# Fitting an antibody to a MoaD/ThiS family protein

The target is a MoaD/ThiS family protein from Bdellovibrio, or possibly one domain of it.

Target sequence: MKIDIKLFGQAKDYFPTSHFQIMSEKESLTVAEIKMKLISQALQPEKSRALIEDSALATEVRVLQNHEQITSGGVIFVLPPVCGG

The site spans a helical patch around Gln10, Lys12, Asp13, Tyr14 and Lys47, a strand face bearing Phe8, Ala56, Phe77 and Leu79, nearby loops, and the tail from Pro80 to Gly85. The binder is an antibody Fv with heavy (HC) and light (LC) chains, each numbered sequentially.

Starting design: VH: QVQLVQSGGEVKKPGASVKVSCKASGYNFLYSIISWVRQAPGQGLEWMGWILPVIGLAKYAQKVQGRVSMTIDTHTSTANMELRSLRSDDTAVYYCAKDGEKKDDGVSDDKMAVWGQGTTVTVSS VL: DVVMTQSPLSLPVTLGQPASISCRSSQSLLLSNGYTYLSWFQQRPGQSPRRLIYKASNRYSGVPDRFSGSGSGTDFTLKISRVEAEDVGVYYCMQDVVLPFTFGGGTKVEIK

Predicted complex (target, then binder):
């Protein structure tokens, strides 16, 4: 599946762009798995870990809870604790 | 070009409510956070809160928590701020401001990059 | 809340001379990512605020190079190398490291 990532707030400062795609061959991804992929793509992965782990992930319709999974591609918003939103 | 155009000034009595609108154009409205900031006469700037339009998620400053609602109309690309139970110390110019997009070369400006023209709200008995 | 303290409150300047505005925060604005989350805004008479500086030292697009920001941690300075008539207005620092975002009390720059 293809996931379009959109970063907000301080999360933008950990990546070269605020919009990018992550790819997975899996049929579903958990919130934790998406966060691990985000950390791996950060400019400085270990420095990004705390911020990304503390961030909320959202779809266009709701904020995802930690136990949730996505089963289709789409847009995921990354909302850190101090994101302006 | 990016613009935020706000609704006109209002005069209100204490205890009333006011709704200030902020119409956006020239960018993808859903994906930019909008902050609301006010400025009392002769005073500095006070952040009131923000909203992420795509999901309607808002955060409010504690000082106005419980009296403020920030909402989105996606059809008109308009952010609204309603302040209830008005007091005389709510007299101010109210601004909306949008966060900037990440710039080329990795250095981003992401807080309150573009401002509306302001809306004067006067609360008097 | 993070308290932002500006000085001076009023700054009369002579055209063509340098000006310097100080801002102090009640806690560090430096995060582990190496960025300092301090912004400067300009408000000309009768106008909306305008972003000048972000992340302590970076000029926003369209801001003249006579404006420069410096400092880290808790002590910050906005400098205007040669004041022009259009620089009259009130200048605000702001922190965006924690909610609520907070502004300094402002510094009014006037031509004397």
């Amino acid at each position: 599946m293809k996931i379009d990532i959109k970063l907000f707030g301080q999360a933008k400062d950990y990546f070269p762009t605020s919009h990018f795609q992550i790819m997975s061959e899996k049929e579903s991804l958990t919130v934790a798995e998406i966060k691990m992929k985000l950390i791996s793509q950060a400019l400085q992965p270990e420095k990004s870990r705390a911020l990304i782990e503390d961030s909320a992930l959202a779809t266009e319709v709701r904020v995802l809870q930690n136990h949730e999974q996505i089963t289709s591609g789409g847009v995921i918003f990354v909302l850190p604790p101090v994101c302006g939103g | 070009q990016v613009q935020l155009v706000q609704s006109g000034g209002e005069v209100k009595k204490p205890g009333a409510s006011v709704k200030v609108s902020c119409k956006a154009s020239g960018y993808n409205f859903l994906y930019s956070i909008i902050s609301w900031v006010r400025q009392a006469p002769g005073q500095g700037l006070e952040w009131m809160g923000w909203i992420l339009p795509v999901i309607g998620l808002a955060k409010y400053a504690q000082k106005v928590q419980g009296r403020v609602s920030m909402t989105i109309d996606t059809h008109t690309s308009t952010a609204n701020m309603e302040l209830r139970s008005l007091r005389s110390d709510d007299t101010a110019v109210y601004y909306c401001a949008k966060d900037g997009e990440k710039k080329d070369d990795g250095v981003s400006d992401d807080k309150m990059a573009v401002w509306g023209q302001g809306t004067t709200v006067t609360v008097s008995s | 809340d993070v308290v932002m303290t500006q000085s001076p409150l009023s700054l009369p300047v002579t055209l063509g001379q340098p000006a310097s505005i100080s801002c102090r925060s009640s806690q560090s604005l430096l995060l582990s990512n190496g960025y300092t989350y301090l912004s400067w805004f300009q408000q000309r008479p009768g106008q909306s605020p305008r972003r000048l500086i972000y992340k302590a030292s970076n000029r926003y697009s369209g801001v003249p190079d006579r404006f420069s920001g410096s400092g880290s941690g808790t002590d910050f300075t906005l400098k205007i190398s040669r004041v022009e008539a259009e620089d009259v207005g009130v200048y605000y620092c702001m922190q965006d490291v924690v909610l609520p975002f907070t502004f300094g009390g402002g510094t009014k720059v006037e031509i004397k």

Every structure and outcome here is computed, with effects judged by comparing predicted interfaces rather than by experiment. Each trial alters the incumbent, the best design so far, and is compared with it.

## The helical patch and the strand face

Problem 1. HC Asp110 rests against target Lys12, and LC Tyr35 against target Asp13. What does HC Asp110Tyr/LC Tyr35His do?

Solution. Predicted affinity is lower, and no reliable pose emerges. Removing an acid beside a lysine may be costly, but the two swaps cannot be separated.

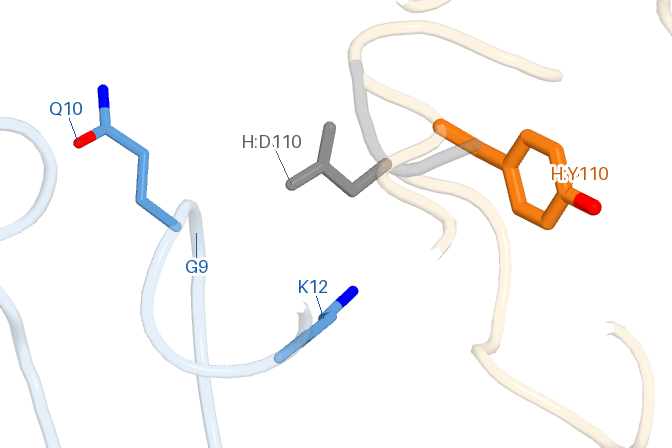
HC Asp110Tyr near target Gly9, Gln10 and Lys12, with the old side chain gray, the new orange and the target blue. These views use one predicted model apiece and draw its polar contacts as dashes; a bond that most other predictions lack is treated as absent in the text.

Problem 2. HC Ile55, in CDR-H2, touches target Glu60. How does Ile55Met compare?

Solution. Predicted affinity is about the same. Methionine lies against target Ala58 and Phe77 instead, apparently an even trade.

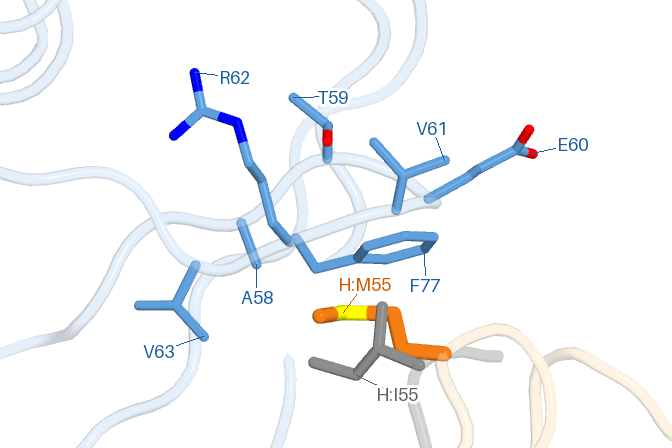
HC Ile55Met with target Ala58 through Val63 and Phe77.

Problem 3. HC Gly106, in CDR-H3, grazes target Pro16. What follows from Gly106Gln?

Solution. The variant is predicted to bind worse. Its placement is too uncertain to read contacts from, though the loop may need glycine's flexibility.

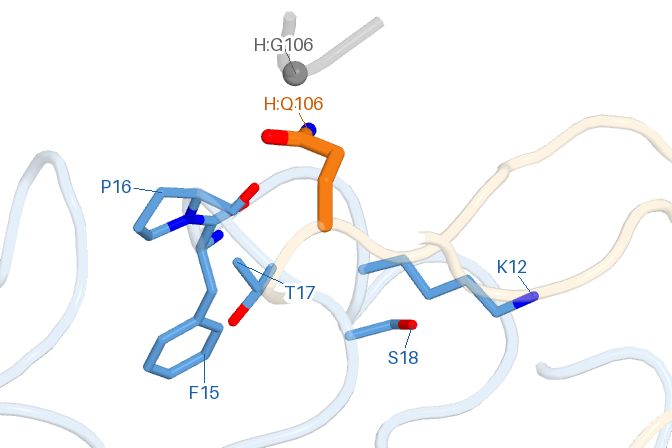
HC Gly106Gln overlaid on the incumbent's pose, near target Lys12 and Phe15 through Ser18.

Problem 4. LC Tyr37 touches target Gln10 and Asp13 and hydrogen-bonds to the latter. What happens with Tyr37Phe?

Solution. The swap is expected to hurt, and the pose becomes uncertain. Only the hydroxyl is removed, which suggests that its bond to Asp13 matters.

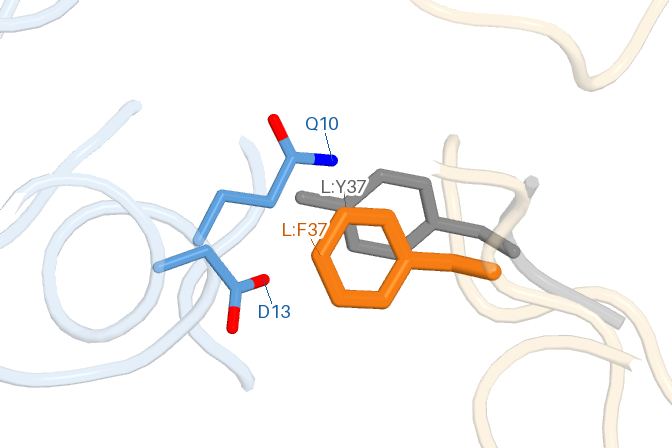
LC Tyr37Phe overlaid on the incumbent's pose, beside target Gln10 and Asp13.

## CDR-H3 and CDR-L3

Problem 5. HC Lys111 only brushes target Gly9 and Gly84. What about Lys111Gly?

Solution. Predicted affinity is far higher, making this the incumbent. Glycine has no stable target contact, but HC Ile55 now reaches target Phe77, HC Ser108 target Lys12, and LC Leu31 target Gln10. HC Tyr31, Ile33 and Leu52 each lose a contact. Perhaps shedding a long, charged side chain lets the loops settle.

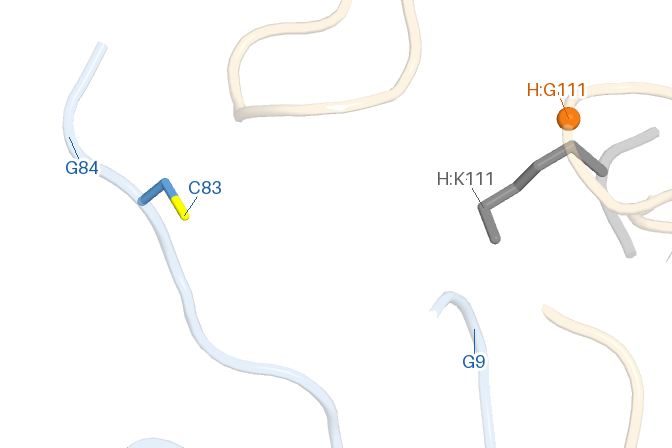
HC Lys111Gly near target Gly9, Cys83 and Gly84.

Problem 6. LC Leu99 leans on target Val82. Does Leu99Ile change anything?

Solution. Predicted binding hardly moves, so the incumbent stays. Isoleucine keeps the contact, and HC Lys59 picks up target Gly84. Either hydrophobic shape seems to serve.

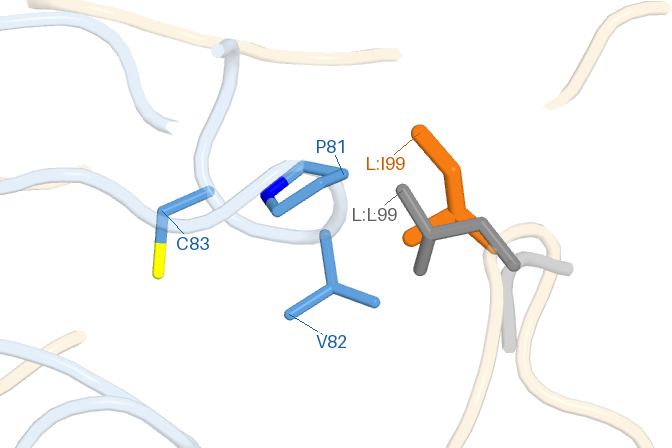
LC Leu99Ile beside target Pro81, Val82 and Cys83.

Problem 7. LC Val97 hydrogen-bonds through its backbone to target Gln10. How does Val97Leu fare?

Solution. It is predicted to bind about as well. The bond persists, since it needs no particular side chain. LC Asp96 loses its own bond to Gln10, while HC Lys59 and LC Leu31 gain contacts.

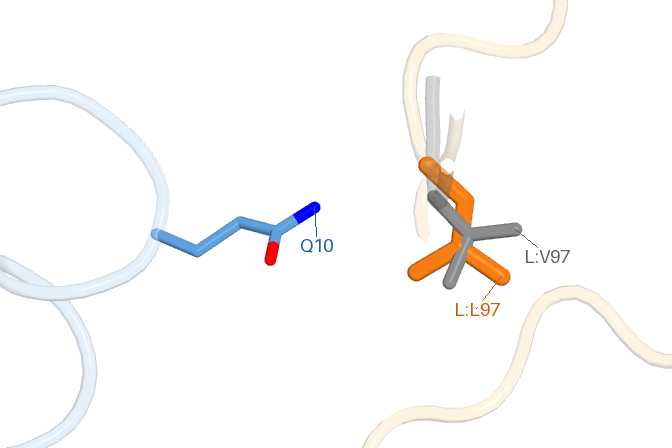
LC Val97Leu beside target Gln10.

Problem 8. With LC Val97 still in place, what does the small, polar Val97Ser do?

Solution. Again predicted affinity is level. The backbone bond to target Gln10 remains, and HC Asp110 adds one to the backbone of target Gly9. Position 97 appears tolerant.

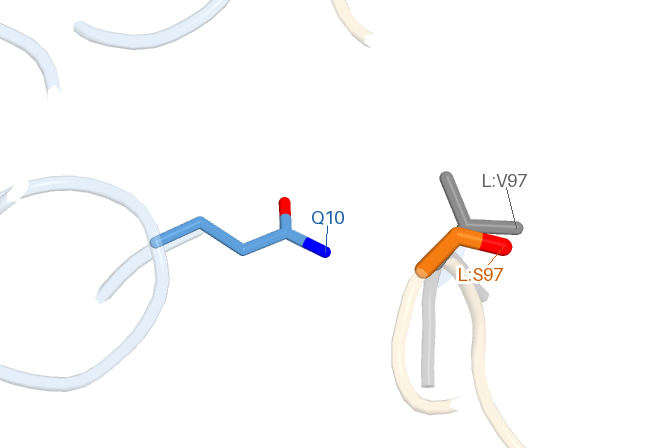
LC Val97Ser beside target Gln10.

## CDR-L1 along the helical patch

Problem 9. In the incumbent, LC Tyr37 touches target Gln10 and bonds to target Asp13. What comes of Tyr37Leu?

Solution. Predicted affinity is lower. Leucine still meets Gln10 but cannot bond to Asp13. LC Asp96 also loses its Gln10 bond, while HC Ile33 regains target Phe8. Both replacements for Tyr37 lack the hydroxyl, the likely common cause.

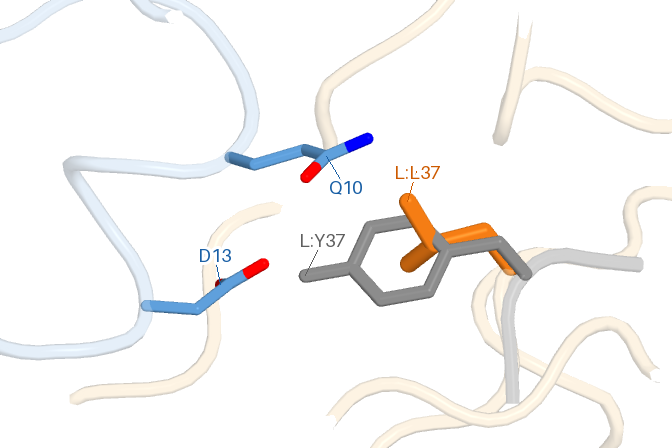
LC Tyr37Leu with target Gln10 and Asp13.

Problem 10. LC Ser32 hydrogen-bonds to target Tyr14 and to the backbone of target Lys47, which it also rests against. What does Ser32Asn bring?

Solution. The swap is expected to help and is carried forward. Asparagine makes the same contacts, and LC Asp96 loses its bond to target Gln10, so the contacts leave the gain unexplained.

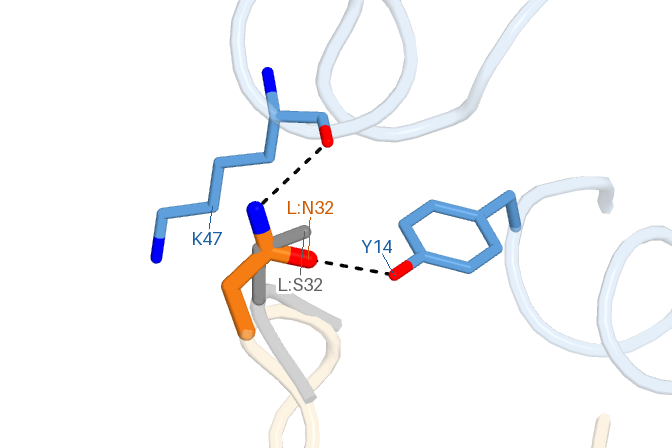
LC Ser32Asn with target Tyr14 and Lys47.

## The target's tail and the heavy chain

Problem 11. HC Ser35, in CDR-H1, has no lasting contact with the target. What is the effect of Ser35Thr?

Solution. This design is predicted to bind better and becomes the incumbent. Threonine hydrogen-bonds to the backbone of target Gly84, its methyl perhaps holding the hydroxyl in position. HC Tyr31, Ile33 and Leu52 gain contacts with target Glu60, Cys83 and Leu79 respectively, while HC Ile55 and Ser108 lose some.

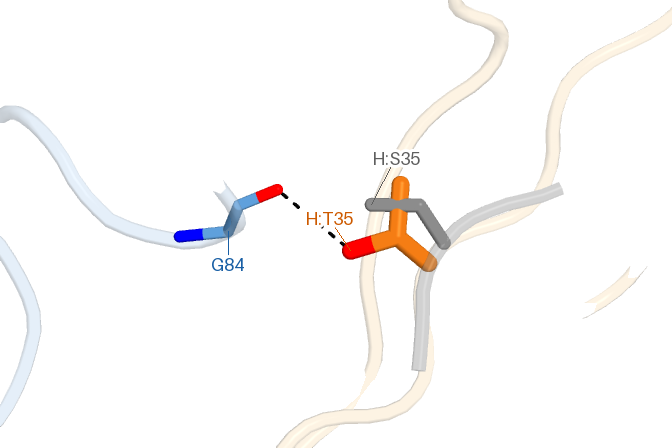
HC Ser35Thr beside target Gly84.

Problem 12. HC Trp50 covers target Cys83 and Gly84 and bonds to the Cys83 backbone. LC Lys55 forms a salt bridge with target Asp13. How does HC Trp50Tyr/LC Lys55Arg compare?

Solution. Predicted affinity is much lower. Tyrosine keeps the packing but loses the hydrogen bond. Arginine keeps the salt bridge and presses against Asp13, while HC Asp110 loses its bridge to target Lys12. Those lost bonds may explain the drop, but neither swap can be blamed alone.

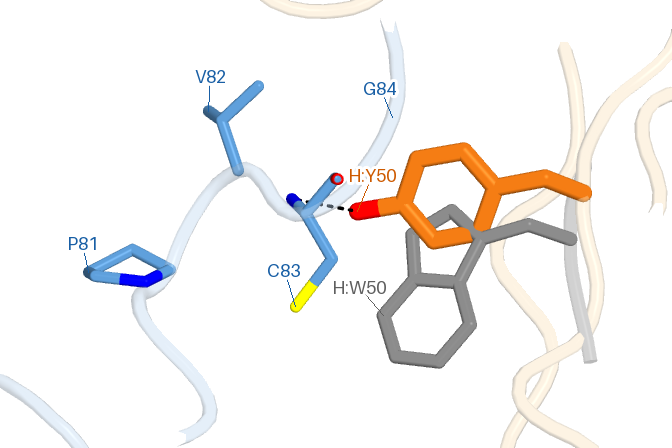
HC Trp50Tyr against target Pro81 through Gly84.

Problem 13. HC Leu57 sits against target Val63, and HC Gly106 has no consistent partner. What does HC Leu57Phe/Gly106Lys do?

Solution. The pair is expected to hurt badly. Phenylalanine still meets Val63 and lysine finds no steady contact, which explains little. The earlier Gly106Gln result casts suspicion on losing the glycine, without proving it.

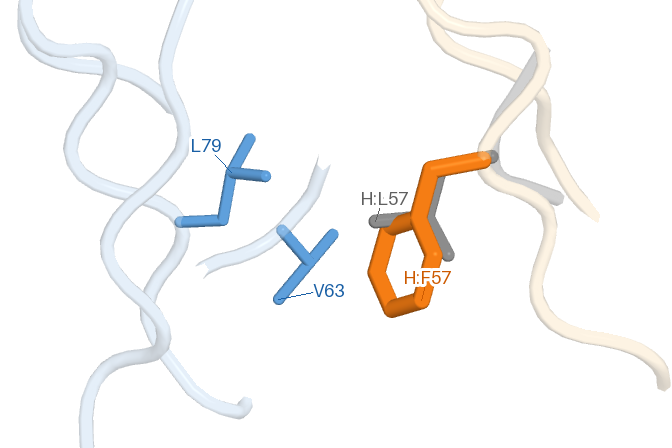
HC Leu57Phe with target Val63 and Leu79.

## The light chain's loops and CDR-H2

Problem 14. LC Tyr35 lies against target Asp13. What happens with Tyr35Phe?

Solution. Predicted affinity is essentially unchanged, and the incumbent stays. The ring keeps its contact, so this hydroxyl, unlike that of LC Tyr37, seems dispensable.

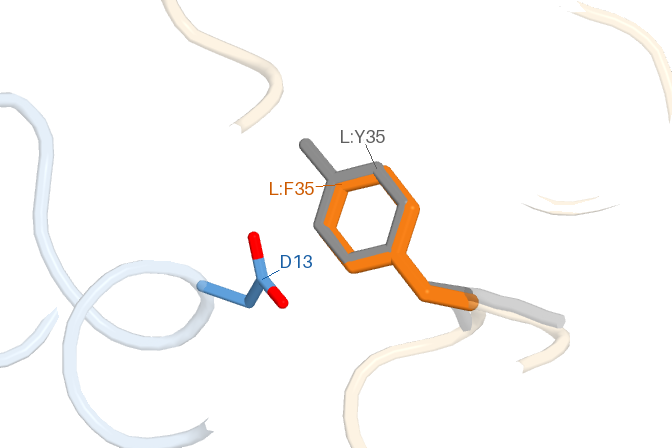
LC Tyr35Phe beside target Asp13.

Problem 15. HC Leu57 touches target Val63, and the backbone of LC Val97 bonds to target Gln10. What about HC Leu57Phe/LC Val97Asp?

Solution. Predicted affinity is higher, and both swaps enter the incumbent. Phenylalanine now spans target Ala56, Val63 and Leu79, while aspartate keeps the backbone bond. HC Trp50 shifts from target Gly84 toward Leu79 and bonds to the Pro81 backbone. LC Leu31 gains target Tyr14, and HC Val54 and Gly100 each lose a contact. A larger ring plausibly suits this hydrophobic patch, but neither swap is tested alone.

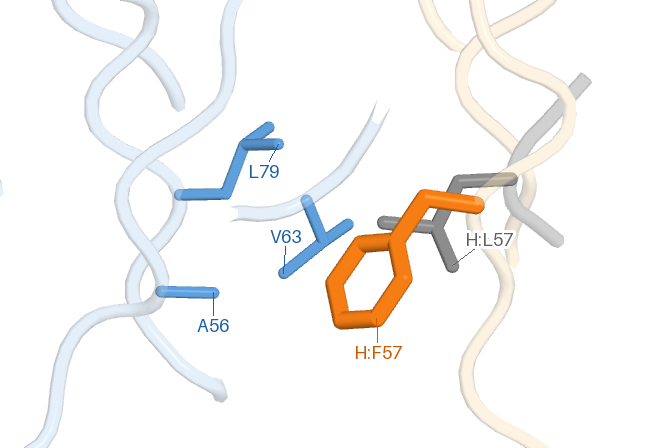
HC Leu57Phe with target Ala56, Val63 and Leu79.

Problem 16. LC Asn32 touches target Tyr14 and Lys47, bonding to the first and to the backbone of the second. What does Asn32Asp change?

Solution. The variant is predicted to bind about equally well and is not kept. Aspartate retains the Tyr14 bond and the Lys47 contact, but loses the Tyr14 packing and the backbone bond. A negative charge near the lysine may compensate.

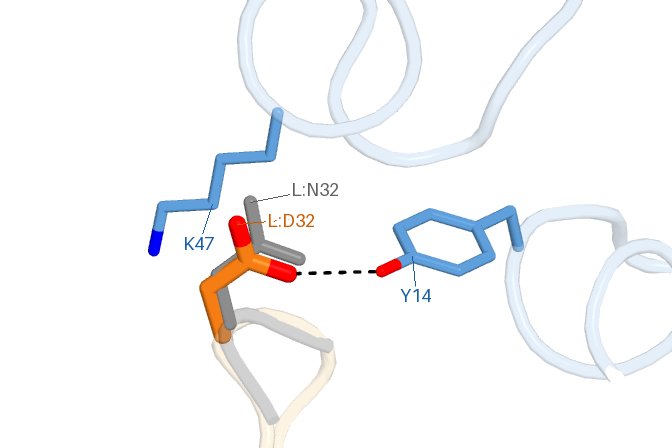
LC Asn32Asp with target Tyr14 and Lys47.

## The whole interface

The best design comes from trial 15 and carries HC Ser35Thr/Leu57Phe/Lys111Gly and LC Ser32Asn/Val97Asp. It is predicted to bind far better than the start, with a confidently modelled interface.

Final design: VH: QVQLVQSGGEVKKPGASVKVSCKASGYNFLYSIITWVRQAPGQGLEWMGWILPVIGFAKYAQKVQGRVSMTIDTHTSTANMELRSLRSDDTAVYYCAKDGEKKDDGVSDDGMAVWGQGTTVTVSS VL: DVVMTQSPLSLPVTLGQPASISCRSSQSLLLNNGYTYLSWFQQRPGQSPRRLIYKASNRYSGVPDRFSGSGSGTDFTLKISRVEAEDVGVYYCMQDDVLPFTFGGGTKVEIK

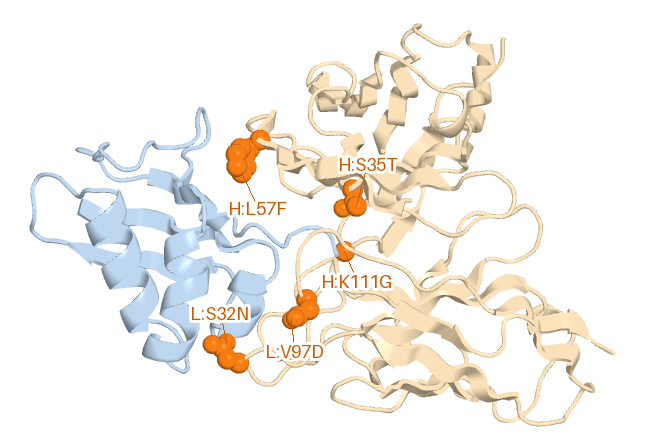
The final complex, with the target pale blue, the binder pale orange and the changed side chains as orange spheres.

At the helical patch, the predictions favor polar partners. The clearest is LC Tyr37, with its hydroxyl on target Asp13. Salt bridges join LC Lys55 to that aspartate and HC Asp110 to target Lys12, while LC Asn32 engages target Tyr14 and Lys47. At LC 35, either tyrosine or phenylalanine serves.

On the strand face they favor hydrophobic side chains, with HC Ile33, Leu52, Val54 and Phe57 covering target Phe8, Phe77, Leu79 and Val63. The target's tail takes packing from HC Trp50 and LC Leu99 and Phe101, plus bonds to its backbone from HC Thr35 and Trp50. LC 97 accepts varied side chains, and HC 55 and LC 99 tolerate the hydrophobic alternatives tried.

The predictions favor glycine at HC 111 and, less certainly, at HC 106. They argue against restoring lysine at HC 111, removing the LC Tyr37 hydroxyl, or making the pairs HC Asp110Tyr/LC Tyr35His, HC Trp50Tyr/LC Lys55Arg and HC Leu57Phe/Gly106Lys.